# Pairing a minibinder with the strands of glucose-6-phosphate 1-epimerase

An exposed β-strand offers backbone hydrogen bonds to a partner, but water offers them too, so a binder must also suit the side chains alongside. The chosen site on glucose-6-phosphate 1-epimerase from flowering plants posed this problem with a mixture of strand edges, nonpolar patches and charged loops.

Target sequence: MSGEKPPVEICKGVNGLEKVVLREVRGSSAEVYLYGGHVTSWKNDHGEELLFLSTKAIFKPPKAIRGGIPICFPQFGSHGNLEQHGFARNRLWSIDTDPPPFPTVSSNKAFVDLIFKPSEDDLKIWPHSYEFRLRITLGPGGDLMLTSRIRNTDGKPFSFTFAYHTYFSVSDISEVRVEGLETLDYLDNLKAKERFTEQGDAITFESEVDKIYLGTPSKIAILDHEKKRTFWYGILGRRRPNPWRILEMMNTSICCVWRLQLLRSPSL

Starting minibinder: YKYLSIVAMRTPTVEVDPDTNEVEITLLIAARDDDDPDLAEAEREFDRTLEEIANDPDGEPLEGAELRFIPRPGDEIPEGD

Predicted structure:
């Protein structure tokens, strides 16, 4: 326990930008930069990089780091009044020293908690107050988990769009197949966003592909034939009770039970 | 092309009410070599972790997640991505 190199290390990265390195006992590692809350590296226990980072990434604010796992918040894409993909990836985040409870309890996992709150300038362009907490967790065997929790501190409801934009390193796209999407509908951006149903048991990439699959499978698999490597990929969203409202809920417990039943419909 | 880009999107908007809830969005990724003797157990552990998150009694699932696949010819990430 004490005296060993810690599984979490805060240090300087490219161009002096602060980063956190996570290490797990079997030799896997990951790096997250405080700039953008941006995972830039994920390595297996042989030291092989599993994420793709652009050769033109310059690590120079206010430009976003290109590659890895950018977080798009509070806007995904150009739909809306903000710059493309919002501004979270162009802001300095902090290490969160007072995190709320997260639903993880494993003692064998390395993790770090980051927090992003709006500046005065951020409130001028998107006038909603929030706390965006991000836990990066690296488990035994190198499984990597990003847990984003967005708490509304504004006093009124707000809405946002969001993305994890993951860039996996592969040998060559022609050697890759993706499994787990059979029977889902998709929109094909190369065919005027027409809607189709996936008929194949895998997606392959012999030519250009730009498809949006509707619905969330339990997981998908990404197979790289040349590297003889499989990635597993899972994405989940949840609404959680606000943990900072426990006292208020206890004071109105009879009424809260009745209101919670009225709010059970997740039409969003 | 040396990468596969997967975008996990919440393009239907997500509303956050300050009185009742916060929104949680979790990405879990894993990688294993195909000849790993523990491959099947690693997959079961991955599945178990997702199931534990999905079945956590604290909260309700969100729907409407979309996955966009954007592999294009070339060796570099296009500007603006």

Every structure and binding outcome here came from computation rather than experiment. Each candidate was built on, and compared with, the best design so far, called the reference. Mutations always refer to the binder.

## 1. Thr26Ile + Glu76Asp + Pro78Lys

Predicted binding after Thr26Ile + Glu76Asp + Pro78Lys was on par with the reference. Ile26 kept the strand pairing with target Leu236 and extended its packing from Met145 to Thr147. In a loop, the shorter Asp76 retained hydrogen bonds to target Ser54 and Thr55 but no longer lay against Lys56. Position 78 remained peripheral.

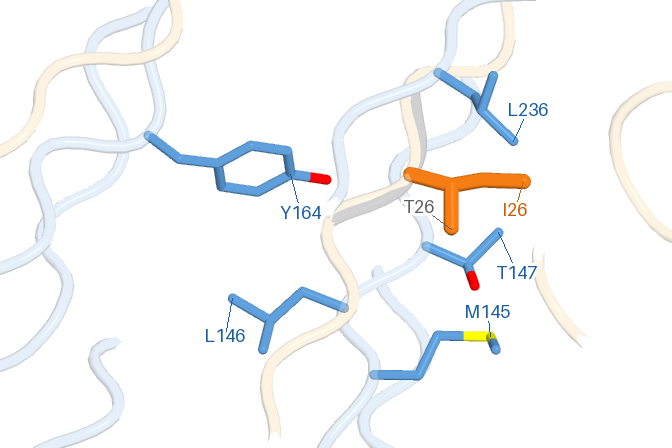
Thr26Ile near target Met145, Thr147 and Leu236, with the old side chain gray, the new one orange and target residues blue. Only one of the repeated predictions is pictured each time, with dashes for its possible hydrogen bonds; some don't hold up in repeat predictions, and the text doesn't count them.

## 2. Lys2Leu + Ser5Thr + Glu22Val

Lys2Leu + Ser5Thr + Glu22Val was predicted to be neutral for binding. These strand positions respectively gave up packing on target Phe52, a hydrogen bond to His165 and a salt bridge to Arg149. Backbone pairing at positions 2 and 22 survived, which may explain the tolerance.

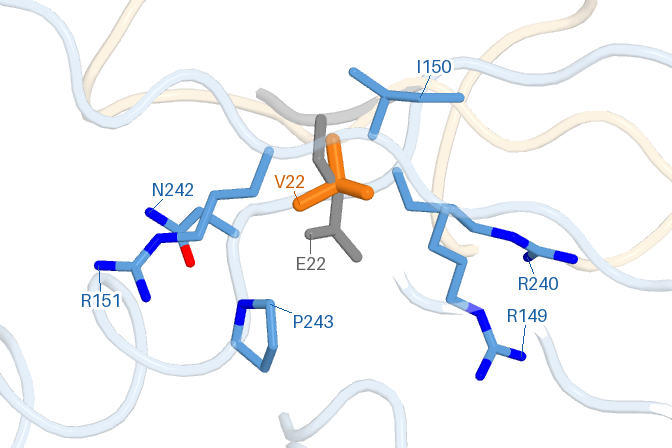
Glu22Val beside target Arg149, Arg151 and Arg240.

## 3. Ile25Val + Ile53Leu

The Ile25Val + Ile53Leu complex was modelled as about as tight as the reference. Though smaller, Val25 still reached target Phe162 and Tyr164 from the second strand, while helical Leu53 still met target Leu236. Both conservative exchanges preserved their nonpolar contacts.

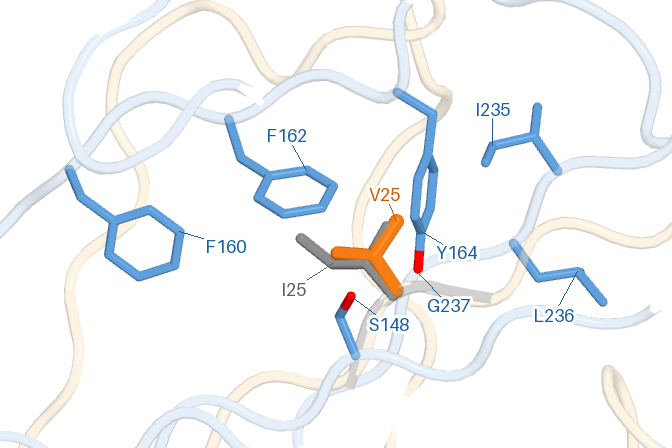
Ile25Val beside target Ser148, Phe162 and Tyr164.

## 4. Phe69Ile + Pro73Val

Applied to the reference, Phe69Ile + Pro73Val favored predicted binding, and this candidate became the new reference. On the third strand, Ile69 kept target Leu181 and Tyr213, exchanging Val178 and Ile220 for Phe205. Val73 only grazed target Ile173, where proline had made no steady contact. Both new residues are β-branched and suit strands, a plausible benefit, although neither was tested alone.

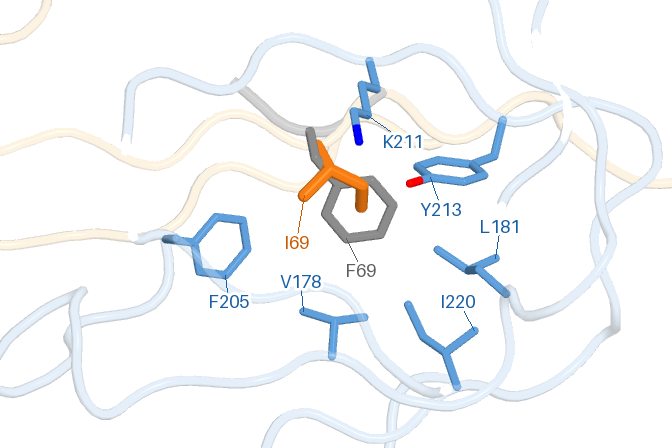
Phe69Ile among target Leu181, Phe205 and Tyr213.

## 5. Ile29Leu + Asp33Ala + Leu50Lys

The Ile29Leu + Asp33Ala + Leu50Lys variant was essentially no different from the reference in predicted binding. Leu29 occupied the same hydrophobic patch around target Trp42 and Tyr233. Ala33 shed both a salt bridge to target Arg229 and a like-charge approach to Glu48, possibly offsetting effects. Helical Lys50 preserved the leucine's packing and added a hydrogen bond to the backbone of target Ser218.

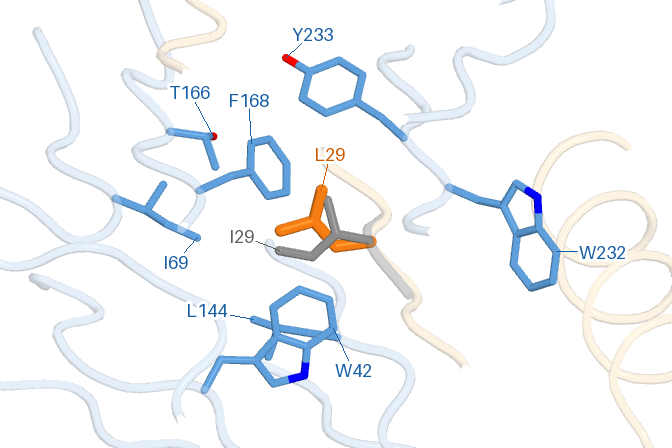
Ile29Leu among target Trp42, Leu144, Phe168 and Tyr233.

## 6. Ile25Leu + Ile70Arg

Ile25Leu + Ile70Arg was computed to be affinity-neutral. Leu25 kept target Phe162 and shifted its other packing from Tyr164 to Phe160, staying among aromatic rings. Arg70 added a salt bridge to target Asp210 without net benefit, perhaps because charged groups must surrender water to pair.

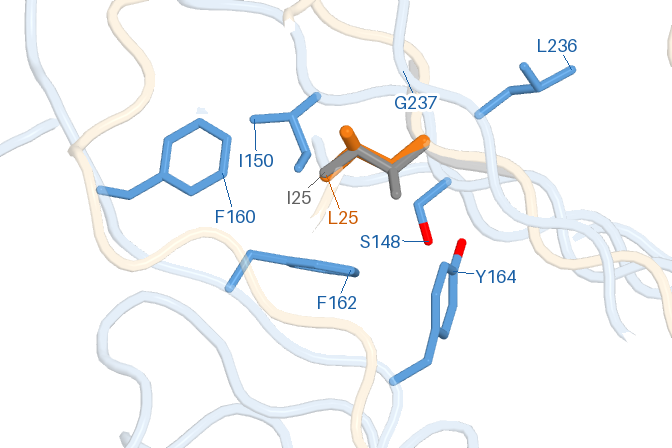
Ile25Leu beside target Phe160, Phe162 and Tyr164.

## 7. Arg68Gln + Glu76Asp + Asp81Asn

After Arg68Gln + Glu76Asp + Asp81Asn, predicted binding was worse than that of the reference. Gln68 reduced a salt bridge with target Asp210 to a hydrogen bond, and Asp76 lost one with target Lys56. The backbone of terminal residue 81 switched from target His85 to Arg89. Weaker charge pairing may have contributed, though Glu76Asp had been tolerated in candidate 1.

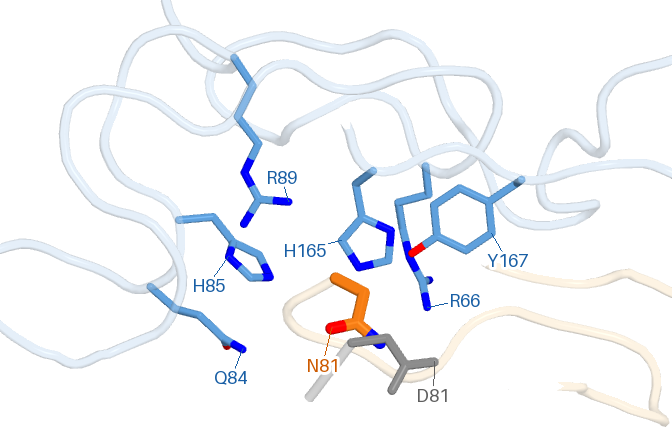
Asp81Asn near target Gln84, His85 and Arg89.

## 8. Arg10Leu + Glu60Gly + Pro71Ile

Arg10Leu + Glu60Gly + Pro71Ile came out ahead in predicted binding and was carried forward as the reference. Positions 10 and 60 kept their backbone bonds to target Phe162 and Arg239. Pro71 had rested against target Ile173, Phe205 and Val209; Ile71 instead met Leu181, Phe205 and Tyr213 and paired with the backbone of Lys211.

Those contacts had belonged to binder Ile69, indicating that the strand had slid in register. Isoleucine supplies the backbone NH that proline lacks, which may have permitted this arrangement, but its contribution was not isolated.

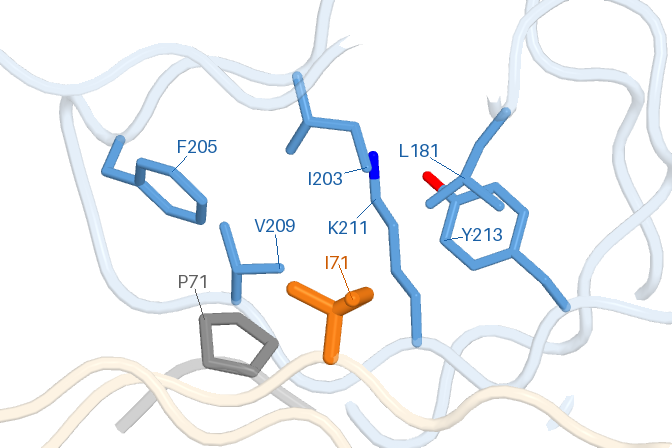
Pro71Ile near target Leu181, Phe205, Lys211 and Tyr213, with the old binder laid onto the new pose.

## 9. Asn21Leu + Asp34Tyr + Leu62Trp

The Asn21Leu + Asp34Tyr + Leu62Trp complex was expected to be less tight than the reference. Asn21 had hydrogen-bonded to the backbones of target Asn152, Arg240 and Asn242; Leu21 merely leaned on Arg239. Tyr34 reached target His225 but forfeited the aspartate's hydrogen bonds to Arg229 and Thr230. Trp62 traded target Gly237 for Phe160. Added bulk in these loops apparently could not replace the lost polar bonds.

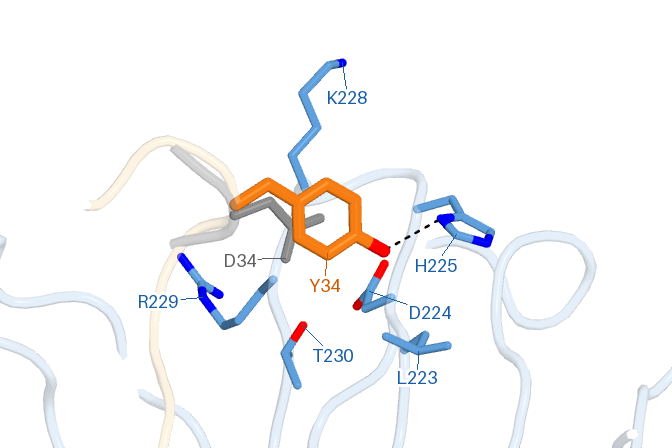
Asp34Tyr near target His225, Lys228, Arg229 and Thr230.

## 10. Glu22Leu + Ala42Leu

Introducing Glu22Leu + Ala42Leu left predicted binding about unchanged. Leu22 lost contact with target Arg151 but kept its backbone pairing with Arg240. On the helix, Leu42 touched target Trp232 as alanine had, so its extra size found no new partner.

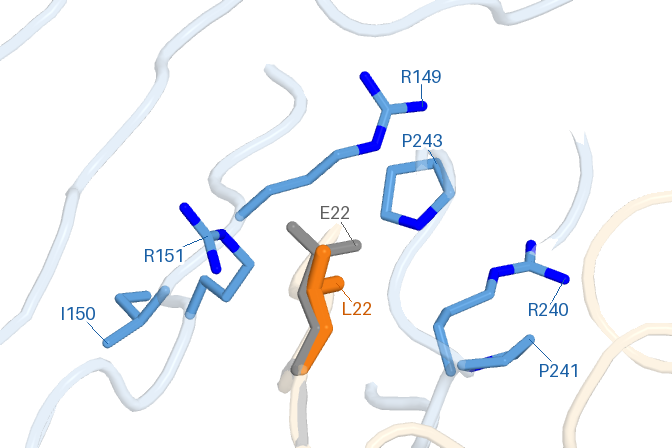
Glu22Leu beside target Arg149, Arg240 and Pro243.

## 11. Asp19Pro + Leu27Glu + Asp33Glu

The Asp19Pro + Leu27Glu + Asp33Glu variant was a weaker predicted binder than the reference. Pro19 abolished a salt bridge to target Arg245. Leu27 had nestled against target Ile69, Tyr164 and Tyr233; glutamate lost the isoleucine contact and hydrogen-bonded to Thr166 and Tyr233. Placing a carboxylate in this largely nonpolar setting probably cost more than those bonds repaid. Glu33 exchanged a hydrogen bond to target His46 for a salt bridge to Arg229.

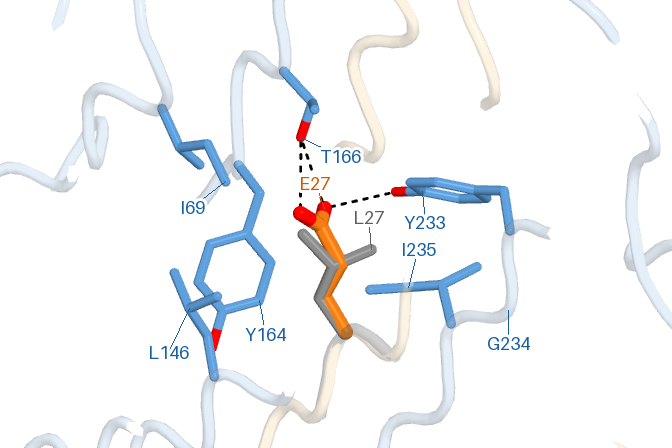
Leu27Glu among target Ile69, Tyr164, Thr166 and Tyr233.

## 12. Glu22Tyr + Leu62Ile

The prediction for Glu22Tyr + Leu62Ile was affinity-neutral. Tyr22 spread onto target Phe102, Pro241 and Asn242, while Ile62 reproduced the leucine's contacts. With valine, leucine and tyrosine all tolerated, position 22 appeared fairly indifferent to its side chain.

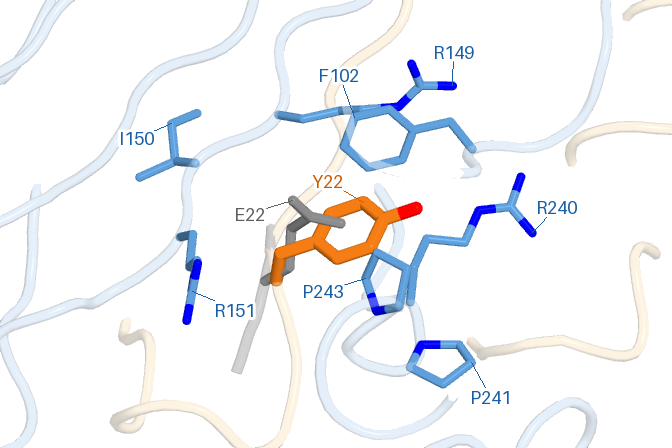
Glu22Tyr near target Phe102, Arg149, Arg151 and Pro241.

## 13. Val7Thr + Ile29Val + Asn55Phe

With Val7Thr + Ile29Val + Asn55Phe, modelled binding stayed level with the reference. Thr7, similar to valine in shape, kept its packing on target Phe76 and His165 and added a hydrogen bond to the histidine. Val29 retained the isoleucine's partners, and position 55 still only brushed target Arg238.

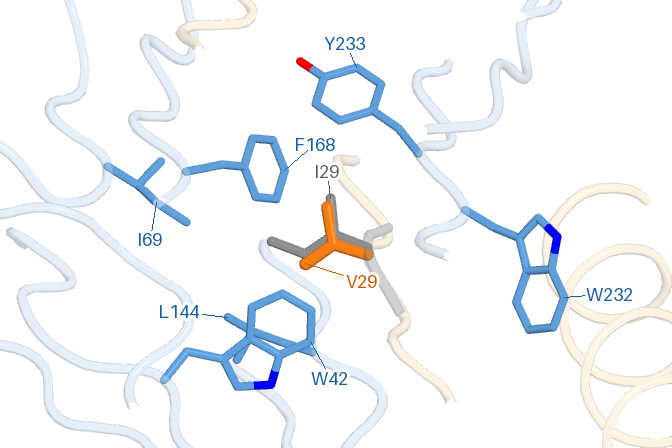
Ile29Val among target Trp42, Leu144 and Tyr233.

## 14. Tyr3Asn + Leu4Met + Glu79Thr

Tyr3Asn + Leu4Met + Glu79Thr was predicted to set binding back. On the first strand, Asn3 kept target Phe52 but lost Tyr167, and Met4 moved from target Phe205 and Ile222 to Ile173 and Val178. Thr79 gave up a salt bridge to target Lys63. Any of these changes could have been responsible.

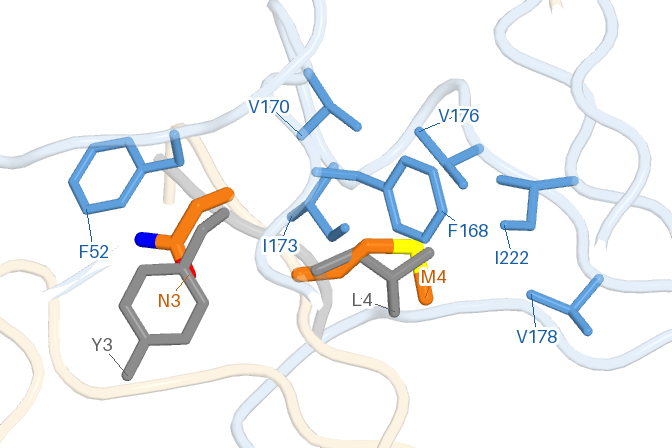
Leu4Met + Tyr3Asn near target Phe52, Ile173, Val178 and Ile222.

## What the target asked of a binder

The best design was candidate 8, carrying Arg10Leu + Glu60Gly + Phe69Ile + Pro71Ile + Pro73Val. Its predicted binding was far better than the start's, with a confidently modelled interface.

Final sequence: YKYLSIVAMLTPTVEVDPDTNEVEITLLIAARDDDDPDLAEAEREFDRTLEEIANDPDGGPLEGAELRIIIRVGDEIPEGD

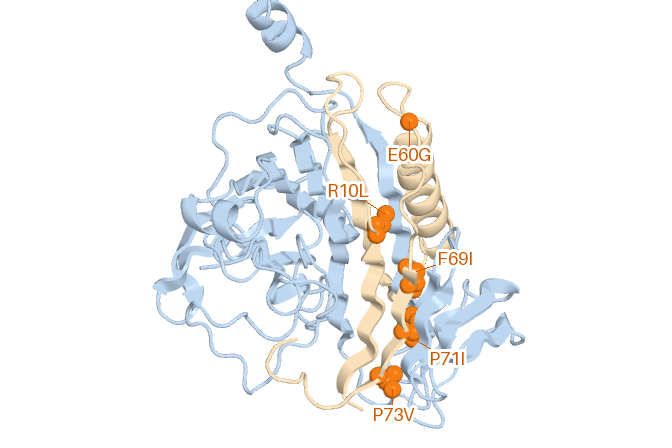
The final complex, with the target pale blue, the binder pale orange and side chains that differ from the start as orange spheres.

The predictions favored a binder that paired backbones with the target along three strands. Nonpolar side chains furnished much of the packing: binder Tyr3, Leu4 and Ile6 on the first strand, and aliphatic residues at 25, 27 and 29 on the second, with some freedom of shape at 25 and 29. On the third, they favored β-branched residues at 69, 71 and 73, the last two facing the patch around target Phe205. Binder Phe46 and its helical neighbors covered target Trp232.

At the margins, the predictions favored keeping binder Asn21 and Asp34 for hydrogen bonding, and Asp19, Glu76 and Glu79 opposite basic target residues. Extra bulk at 22, 42 or 55 brought no evident gain. The changes to avoid, each seen only in combination, were a charge at 27, loss of the aromatic ring at 3, and large hydrophobic replacements for the polar loop anchors.